Antibody Fv designs against a WbuC family cupin protein

The target is a WbuC family cupin fold metalloprotein from Candidatus Gottesmanbacteria.

Target sequence: MLKKIDSNLINKIIFDSQTAPRRRARSNFHQNNEIIQRMVVAFQKDAYIQPHKHQNPDKLEVFICLKGRFLAICFDTSGAIIDHAVFGEKEKIRGIEVSPRLYHTFWPLENDSVIYEVIEGPYDSKTHKKFAAWAPSEEEREKSLEYMDMVKKKLKIIV

Starting Fv, numbered sequentially along each chain: VH: QVHLVQSGAEVKEPGSSVTVSCKASGGTLKLPIISWVRQAPGQGLEWMGGISRFPDFQTSAQRFQGRVTFTADESTTTVYMDLSSLRSDDTAVYYCARVRFSDSSSSSPHDGSYLDSWGQGTLVTVSS VL: EIVMTQSPATLSLSSGERATLSCRASRSDSNNVAWYQQKPGQAPRLLIYDTSNLATGFSARFAGSGSGTEFTLTISSLQSEDSAIYYCQQSQPGLKTTFGQGTKVEIK

Structure prediction before any mutation:
């Protein structure tokens, strides 16, 4: 059977993200034991994804923007920014790929932003992500908002 | 590690209201995200609702909507559950519990929540 | 709305036997499942989070597994202190939480 990313699914996860403590919500097309994991994720503009990498196991990640806009960032091991891109539904860049072992993040630039994400599986919560110690954790809400603002200003991102 | 301490047992008349407090301590500060779960005698666990302060919102299970309210006092790191229009089938042990998330990033294929620290429970008895 | 259905309602086994507890979700969405142990007169304790991660303070005799709509808690060699009621749990956005009705484990 075809699994469809339709307006009803997108609208549902957008609504869920508006009322979620983490300011995001997703719908998975996979089970955790699958080798190809596929999901749609909706975000509000104040959602924060801590810079992280996928290492041991190494995992390739792909993001395609379905709605809105995102800032993608790559970092070296010290937290210095080495690459970035704005990608979006109406941007020249519609999606990005992230190599394994590379510290990266992405942040929504608009409310109600939606991505389609593909990542190698299987999922194991103990090994899935290695978080960057030089960045605030998601639970440090005030610091994470300040950090995103500082990085966006450094990169001269038009919000 | 967060510790949750609840207020003591209460005996209430039908039609009255009850307030149960849940004080968080031993953790890192900020008021944690709290869910409330009750358990009637000999019954299973029933989620009632919860409160978050960052972002600021609360939610309740549909069967309690209009009767339950959650409030928080950040200065004392205490959350309150107010349940009104009590009836005999509200007799239960009421628990508060801290909400944690499986993954701190939204790009994870896995983004569920669980209750890692529980208060000791507060027995509320509604007599006739 | 996700409904969590546990089976069996009661599991009576001898000490040392392998216990298998089942939890079925009404919807397949690669959801997390947590398991809680509750002894008489006590609050529930988190036992398993994220389907298979063992919480601090529990023996490796406890293992969680599953995917899709089917989830399992196993106790590899049942001990007397394992007598308790076990609840599975799944969450939805906005703090919404659903518990199974529980499986009582008792030693013959």
């Amino acid at each position: 059977m075809l699994k469809k990313i339709d307006s009803n699914l997108i609208n549902k996860i957008i609504f869920d993200s508006q009322t979620a403590p983490r300011r995001r919500a997703r719908s998975n097309f996979h089970q955790n034991n699958e080798i190809i994991q596929r999901m749609v994720v909706a975000f509000q503009k104040d959602a924060y994804i801590q810079p992280h990498k996928h290492q041991n196991p190494d995992k390739l990640e792909v993001f395609i923007c379905l709605k809105g806009r995102f800032l993608a960032i790559c970092f070296d091991t010290s937290g210095a920014i080495i690459d970035h891109a704005v990608f979006g539904e109406k941007e020249k860049i519609r999606g990005i790929e992230v190599s394994p072992r590379l510290y990266h993040t992405f942040w929504p630039l608009e409310n109600d932003s939606v991505i389609y994400e593909v990542i190698e599986g299987p999922y194991d919560s103990k090994t899935h992500k290695k978080f960057a110690a030089w960045a605030p954790s998601e639970e440090e809400r005030e610091k994470s908002l300040e950090y995103m603002d500082m990085v966006k200003k450094k990169l001269k991102i038009i919000v | 590690q967060v510790h949750l301490v609840q207020s003591g047992a209460e005996v209430k008349e039908p039609g009255s209201s009850v307030t149960v407090s849940c004080k968080a301590s031993g953790g890192t500060l900020k008021l944690p995200i709290i869910s409330w779960v009750r358990q009637a005698p000999g019954q299973g666990l029933e989620w009632m609702g919860g409160i978050s302060r960052f972002p600021d919102f609360q939610t309740s299970a549909q069967r309690f909507q209009g009767r339950v309210t959650f409030t928080a006092d950040e200065s004392t790191t205490t959350v309150y559950m107010d349940l009104s229009s009590l009836r005999s089938d509200d007799t239960a042990v009421y628990y508060c519990a801290r909400v944690r998330f499986s993954d701190s990033s939204s790009s994870s294929p896995h983004d569920g929540s669980y209750l890692d620290s529980w208060g000791q429970g507060t027995l509320v008895t509604v007599s006739s | 709305e996700i409904v969590m259905t546990q089976s069996p309602a009661t599991l009576s086994l001898s000490s040392g036997e392998r216990a298998t507890l089942s939890c079925r979700a009404s919807r397949s969405d690669s959801n997390n499942v947590a398991w809680y142990q509750q002894k008489p007169g006590q609050a529930p304790r988190l036992l398993i989070y994220d389907t298979s991660n063992l919480a601090t303070g529990f023996s490796a005799r406890f293992a969680g597994s599953g995917s899709g709509t089917e989830f399992t808690l196993t106790i590899s060699s049942l001990q007397s202190e394992d007598s308790a009621i076990y609840y599975c749990q799944q969450s939805q956005p906005g703090l919404k939480t659903t518990f199974g009705q529980g499986t009582k484990v008792e030693i013959k």

Every structure and binding outcome here comes from computation, and none has been measured.

The first design makes heavy S106Y in CDR-H3, where the serine only grazes target Arg22, Arg24, Ile49 and Lys129. Due to this edit, the predicted interaction is undermined. The variant cannot be placed reliably, so contacts offer no explanation. The starting Fv remains the working design.

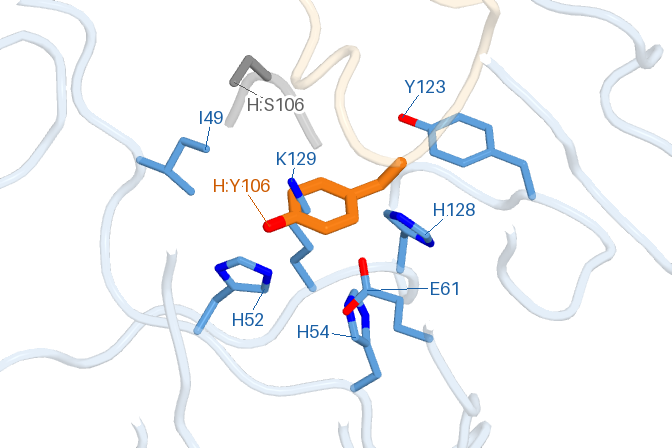
Heavy S106Y laid onto the earlier pose near target His52, His54 and Glu61, with the old side chain gray, the new one orange and target residues blue. Throughout, dashed lines are the polar contacts of just the one model drawn; the text counts only contacts that most of the models share.

The next design pairs heavy S105E with light D29G. Heavy Ser105 in CDR-H3 rests against target Lys129 and Phe131, while light Asp29 in CDR-L1 has no lasting contact. Model output for the pair: impaired binding. Heavy Glu105 meets target His128 instead, light Gly29 stays unengaged, and the pose shifts, costing heavy Pro109 its contacts with target Asn28 and His30. Glutamate may be too long for this site. Neither edit is kept.

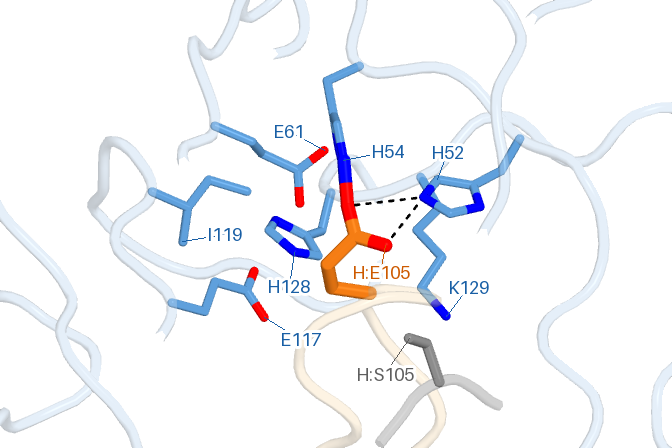
Heavy S105E near target His128 and Lys129, with the old binder laid onto the new pose.

Heavy F54L and F101Y come together. Heavy Phe54 in CDR-H2 lies against target Arg141, and heavy Phe101 in CDR-H3 against target Pro21 and Arg22. With these edits, the predicted hold on the target tightens, and this becomes the working design. Heavy Leu54 touches target Arg141 and Glu142 and gains a backbone hydrogen bond to Arg141, while heavy Tyr101 stays on target Arg22. Leucine may settle closer to this helix than a ring can, although neither edit is tested alone.

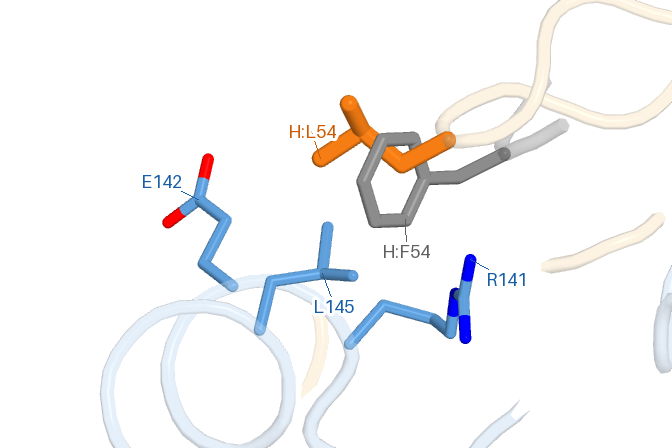
Heavy F54L with target Arg141, Glu142 and Leu145.

Heavy P55R replaces a CDR-H2 proline that sits against target Pro21 and Arg23. Due to P55R, the predicted interaction is severely undermined, and the edit is dropped. No dependable pose emerges. A positive charge beside target Arg23 is plausibly unwelcome, and the loop may also need proline's rigidity.

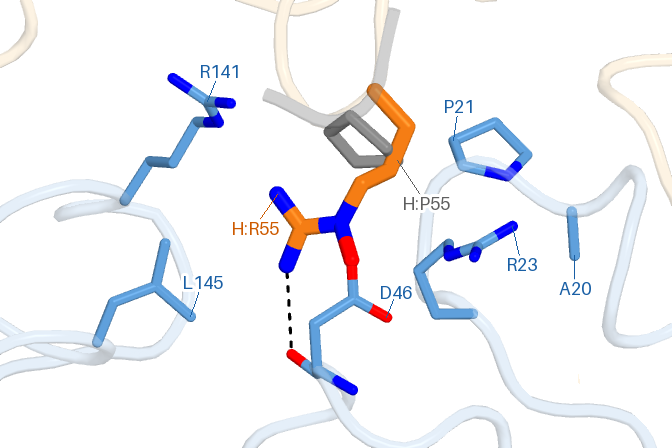
Heavy P55R with target Pro21, Arg23 and Asp46.

Another design combines heavy S106Y, heavy P109Q and light P93S. Heavy Ser106 now hydrogen-bonds to target Lys129. Heavy Pro109, also in CDR-H3, bonds through its backbone to target Arg26 and Asn28 and touches His30 and Tyr123. Light Pro93 in CDR-L3 touches target Asp16. Model output for the three edits: improved binding, so all enter the working design.

Heavy Tyr106 reaches a pocket lined by target Phe43, Ile49, Phe63 and Phe106 and hydrogen-bonds to Glu61 and Glu117, a setting suited to a ring with a polar tip. Heavy Gln109 keeps the backbone bond to target Arg26 and hydrogen-bonds to His30, while light Ser93 bonds to the backbone of target Arg24 and touches Ala25. Since S106Y alone fared worse in the starting Fv, any benefit from it probably depends on the other changes, perhaps the removal of the prolines.

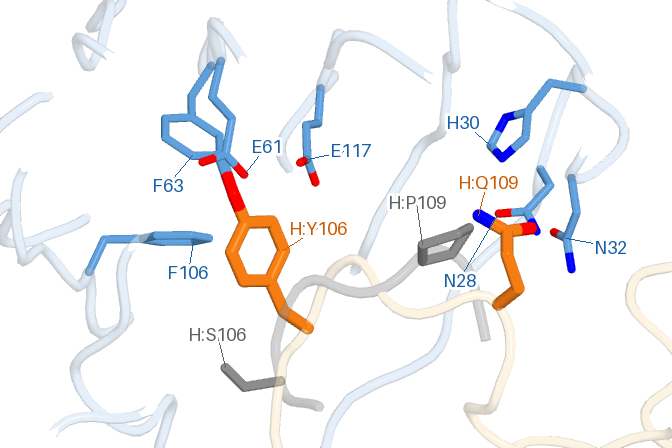
Heavy S106Y and P109Q with target His30, Glu61, Phe63, Phe106 and Glu117.

Heavy L54T, Y101W and S104R follow. Heavy Leu54 engages target Arg141 and Glu142, heavy Tyr101 covers target Pro21 and Arg22, and heavy Ser104 in CDR-H3 touches target Glu138. With this set, the predicted hold loosens sharply, and the working design stands. Heavy Trp101 keeps the tyrosine's partners, but heavy Thr54 retains only its packing on target Arg141, and heavy Arg104 makes just glancing contacts. The salt bridge from heavy Lys30 to target Glu142 also goes, so a weaker grip on that helix may contribute.

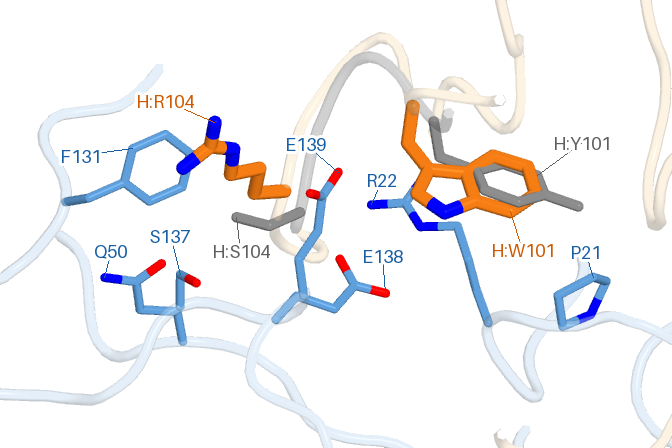
Heavy S104R and Y101W with target Pro21, Arg22, Glu138 and Glu139.

The next edits are heavy L54M, F57Y and R100P. Heavy Leu54 sits on target Arg141 and Glu142, heavy Phe57 in CDR-H2 spans target Thr19, Ala20 and Pro21, and heavy Arg100 in CDR-H3 forms a salt bridge with target Glu139. Due to these edits, the modelled interaction is badly undermined, and none is kept. Heavy Met54 preserves leucine's contacts, but heavy Tyr57 touches only target Thr19, and heavy Pro100 trades the salt bridge for a backbone bond to target Arg22. Heavy Lys30 loses its salt bridge too, making lost charge pairing a likely cost.

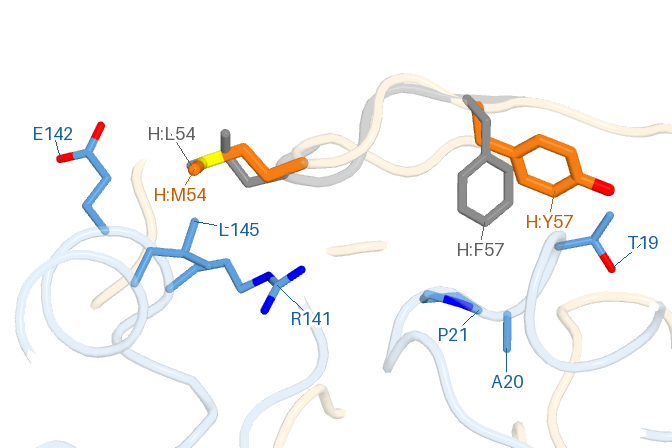
Heavy L54M and F57Y with target Thr19, Pro21, Arg141 and Glu142.

Heavy F57K, R100Y and D111W change the ring over target Thr19 to Pro21, the partner of target Glu139, and a CDR-H3 aspartate that pairs with target Arg22 and Arg26. Model output for this combination: greatly impaired binding, so it is set aside. The complex is too uncertain to read, though removing complementary charges along with a nonpolar contact could account for the result.

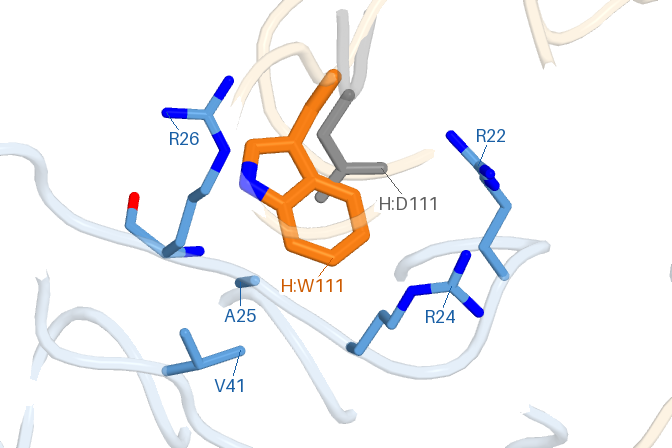
Heavy D111W with target Arg22, Arg24 and Arg26.

Heavy F57A and light L95S alter the same phenylalanine and a CDR-L3 leucine, both of which touch target Pro21. With the pair, the predicted hold loosens greatly, and both are discarded. Heavy Ala57 merely brushes target Thr19 and Ala20, and light Ser95 has no stable partner. New hydrogen bonds elsewhere apparently cannot replace nonpolar cover for the target's proline.

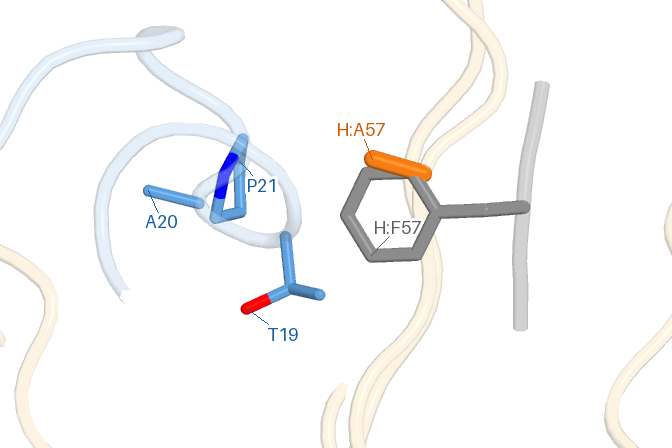
Heavy F57A with target Thr19, Ala20 and Pro21.

Next come heavy P55K, heavy R100F and light D50L. Heavy Pro55 touches target Pro21 and Arg23, heavy Arg100 pairs with target Glu139, and light Asp50 in CDR-L2 skims target Ser125. Due to these edits, the predicted interaction is strongly undermined, and the working design stays. No trustworthy pose is found. Lysine may share arginine's problem at heavy position 55, and phenylalanine cannot supply a salt bridge.

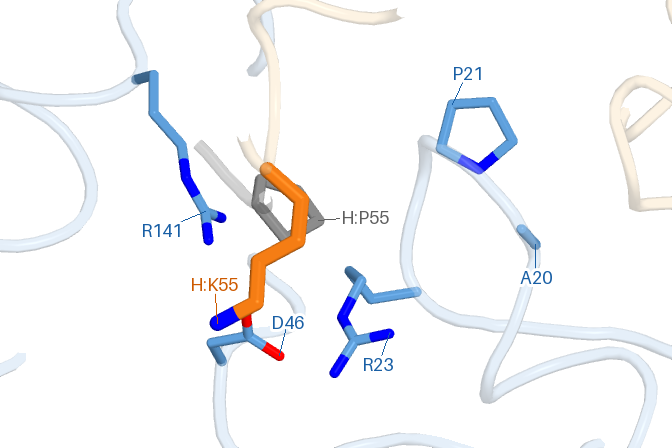
Heavy P55K with target Pro21, Arg23 and Asp46.

Another design makes heavy S105D, heavy H110F and light S93E. Heavy Ser105 hydrogen-bonds to target Arg24 and Lys129 and touches Phe131, heavy His110 in CDR-H3 hydrogen-bonds to target Tyr123, and light Ser93 contacts target Arg24 and Ala25. Model output for the set: impaired binding, and it is not carried forward. Light Glu93 gains salt bridges to target Arg22 and Arg26, but heavy Asp105 leaves target Phe131 for His128, and heavy Phe110 leaves target Tyr123 for Asn32. These CDR-H3 losses may outweigh the new charge pairs.

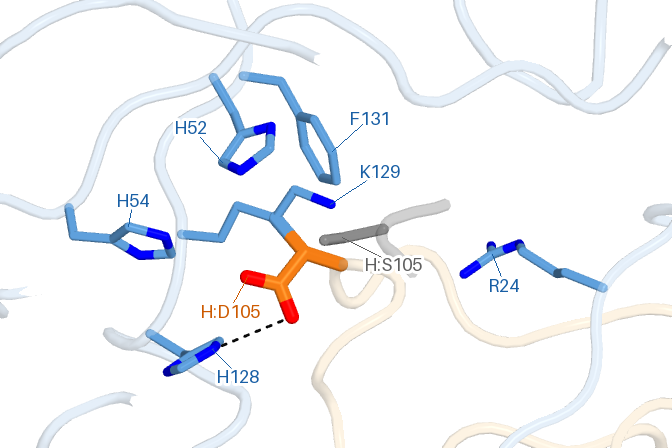
Heavy S105D with target His128, Lys129 and Phe131.

Heavy S52N changes a CDR-H2 serine lying against target Pro21. With S52N, the predicted hold tightens, and the edit joins the working design. Heavy Asn52 touches the same proline, while heavy Tyr106 loses contact with target Phe63. The contacts do not explain the gain.

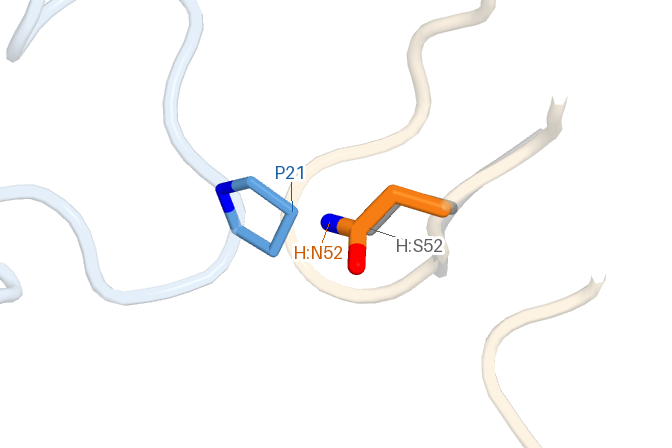
Heavy S52N with target Pro21.

Heavy S105N replaces the serine resting on target Phe131. Due to S105N, the predicted interaction is undermined, and the serine stays. Heavy Asn105 bonds to target Arg26 and Tyr123 in a shifted pose, while heavy Gln109 loses its contacts with those same residues. Even a modestly larger side chain here seems to displace the loop.

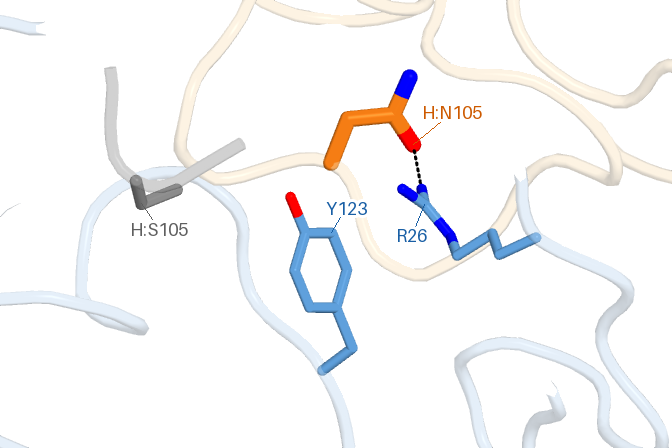
Heavy S105N with target Arg26 and Tyr123, the old binder laid onto the new pose.

Heavy Y101K, S105K and S107V all fall in CDR-H3. The original residues respectively cover target Pro21 and Arg22, touch target Phe131, and graze target Tyr123 and Lys129. Model output for these edits: severely impaired binding, and none is adopted. The pose is unresolved, but added lysines may be repelled by this arginine- and lysine-rich surface.

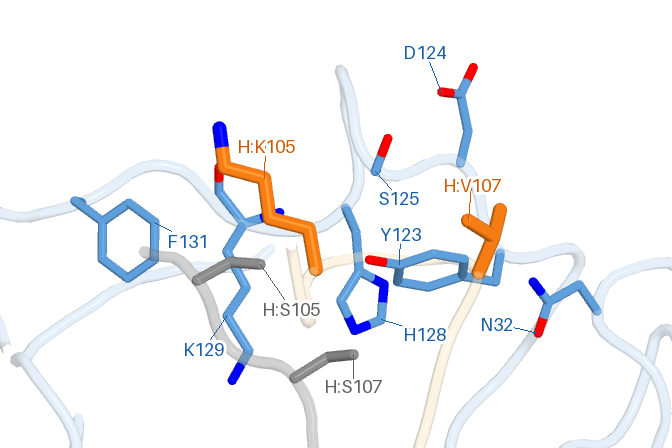
Heavy S107V and S105K laid onto the earlier pose near target Tyr123, Lys129 and Phe131.

Heavy R100K and S105M change the residues contacting target Glu139 and Phe131, respectively. With these edits, the predicted hold loosens considerably, and the working design is retained. Heavy Lys100 keeps the salt bridge, whereas heavy Met105 leaves target Phe131 and bonds through its backbone to Arg26. Heavy His110 loses its backbone bond to target Arg22. Bulk at heavy position 105 is again a suspect, though the lysine may contribute.

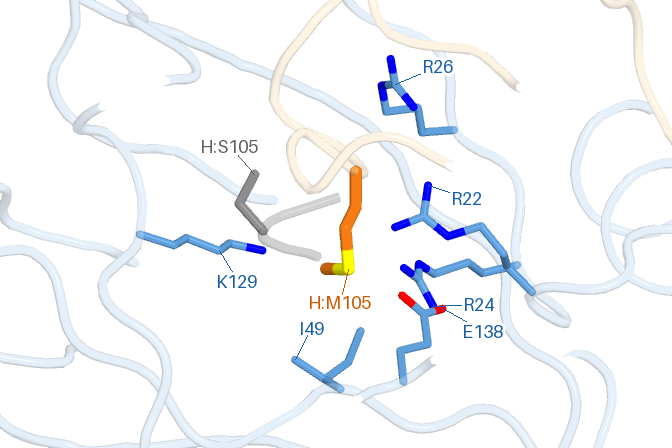
Heavy S105M near target Arg24, Arg26 and Lys129, with the old binder laid onto the new pose.

Heavy S107Y and light L95Y replace a serine that skims target Tyr123 and Lys129 and the leucine on target Pro21. Due to this pair, the predicted interaction is greatly undermined, and neither is kept. Heavy Tyr107 enters the pocket around target His52, His54, Glu61 and His104, and light Tyr95 stays on target Pro21. Heavy His110 loses its bond to target Arg22, and light Ser93 leaves target Ala25. A further ring in the pocket may strain the loop despite its extensive contacts.

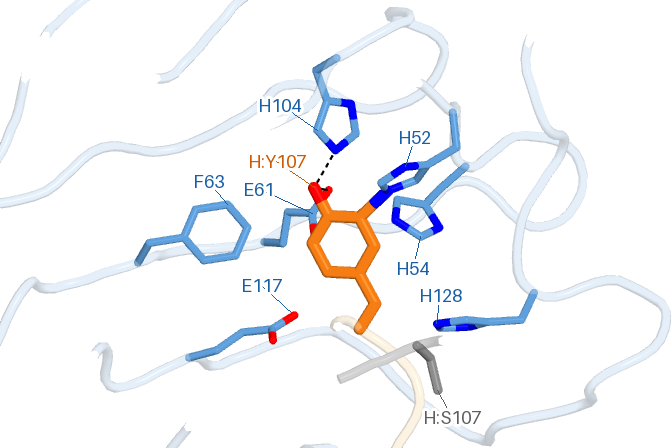
Heavy S107Y with target His52, His54, Glu61 and His104.

The best design overall carries heavy S52N, F54L, F101Y, S106Y and P109Q with light P93S. Its predicted binding is far better than the starting Fv's, and its interface is modelled with confidence.

Final sequence: VH: QVHLVQSGAEVKEPGSSVTVSCKASGGTLKLPIISWVRQAPGQGLEWMGGINRLPDFQTSAQRFQGRVTFTADESTTTVYMDLSSLRSDDTAVYYCARVRYSDSSYSSQHDGSYLDSWGQGTLVTVSS VL: EIVMTQSPATLSLSSGERATLSCRASRSDSNNVAWYQQKPGQAPRLLIYDTSNLATGFSARFAGSGSGTEFTLTISSLQSEDSAIYYCQQSQSGLKTTFGQGTKVEIK

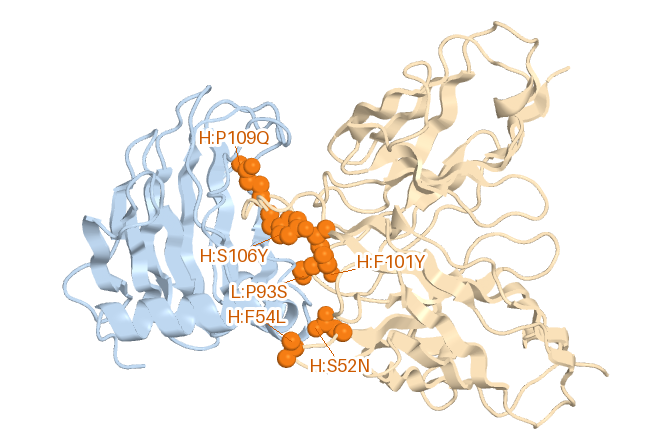
The final complex, with the target pale blue, the binder pale orange and side chains that differ from the start as orange spheres.

The predictions favor a binder that surrounds target Pro21, using heavy Ile33, Asn52, Phe57 and Tyr101 and light Leu95, with heavy Pro55 against target Arg23. They favor complementary charges: heavy Lys30 for target Glu142, heavy Arg100 for target Glu139, and heavy Asp111 for target Arg26. Aliphatic heavy Leu54 suits the helix at target Arg141.

In CDR-H3, they favor small heavy Ser105 against target Phe131, backbone bonds from heavy Ser108 and Gln109 to target Arg26, and heavy Gln109 and His110 against target Tyr123. Heavy Tyr106 is carried along, but its pocket contacts are not among the final model's main ones, so its role is less certain.

The predictions disfavor a basic residue at heavy position 55, larger side chains at heavy position 105, stripping cover from target Pro21, and giving up the salt bridges. Much of this evidence comes from combined edits, so individual contributions remain inferences.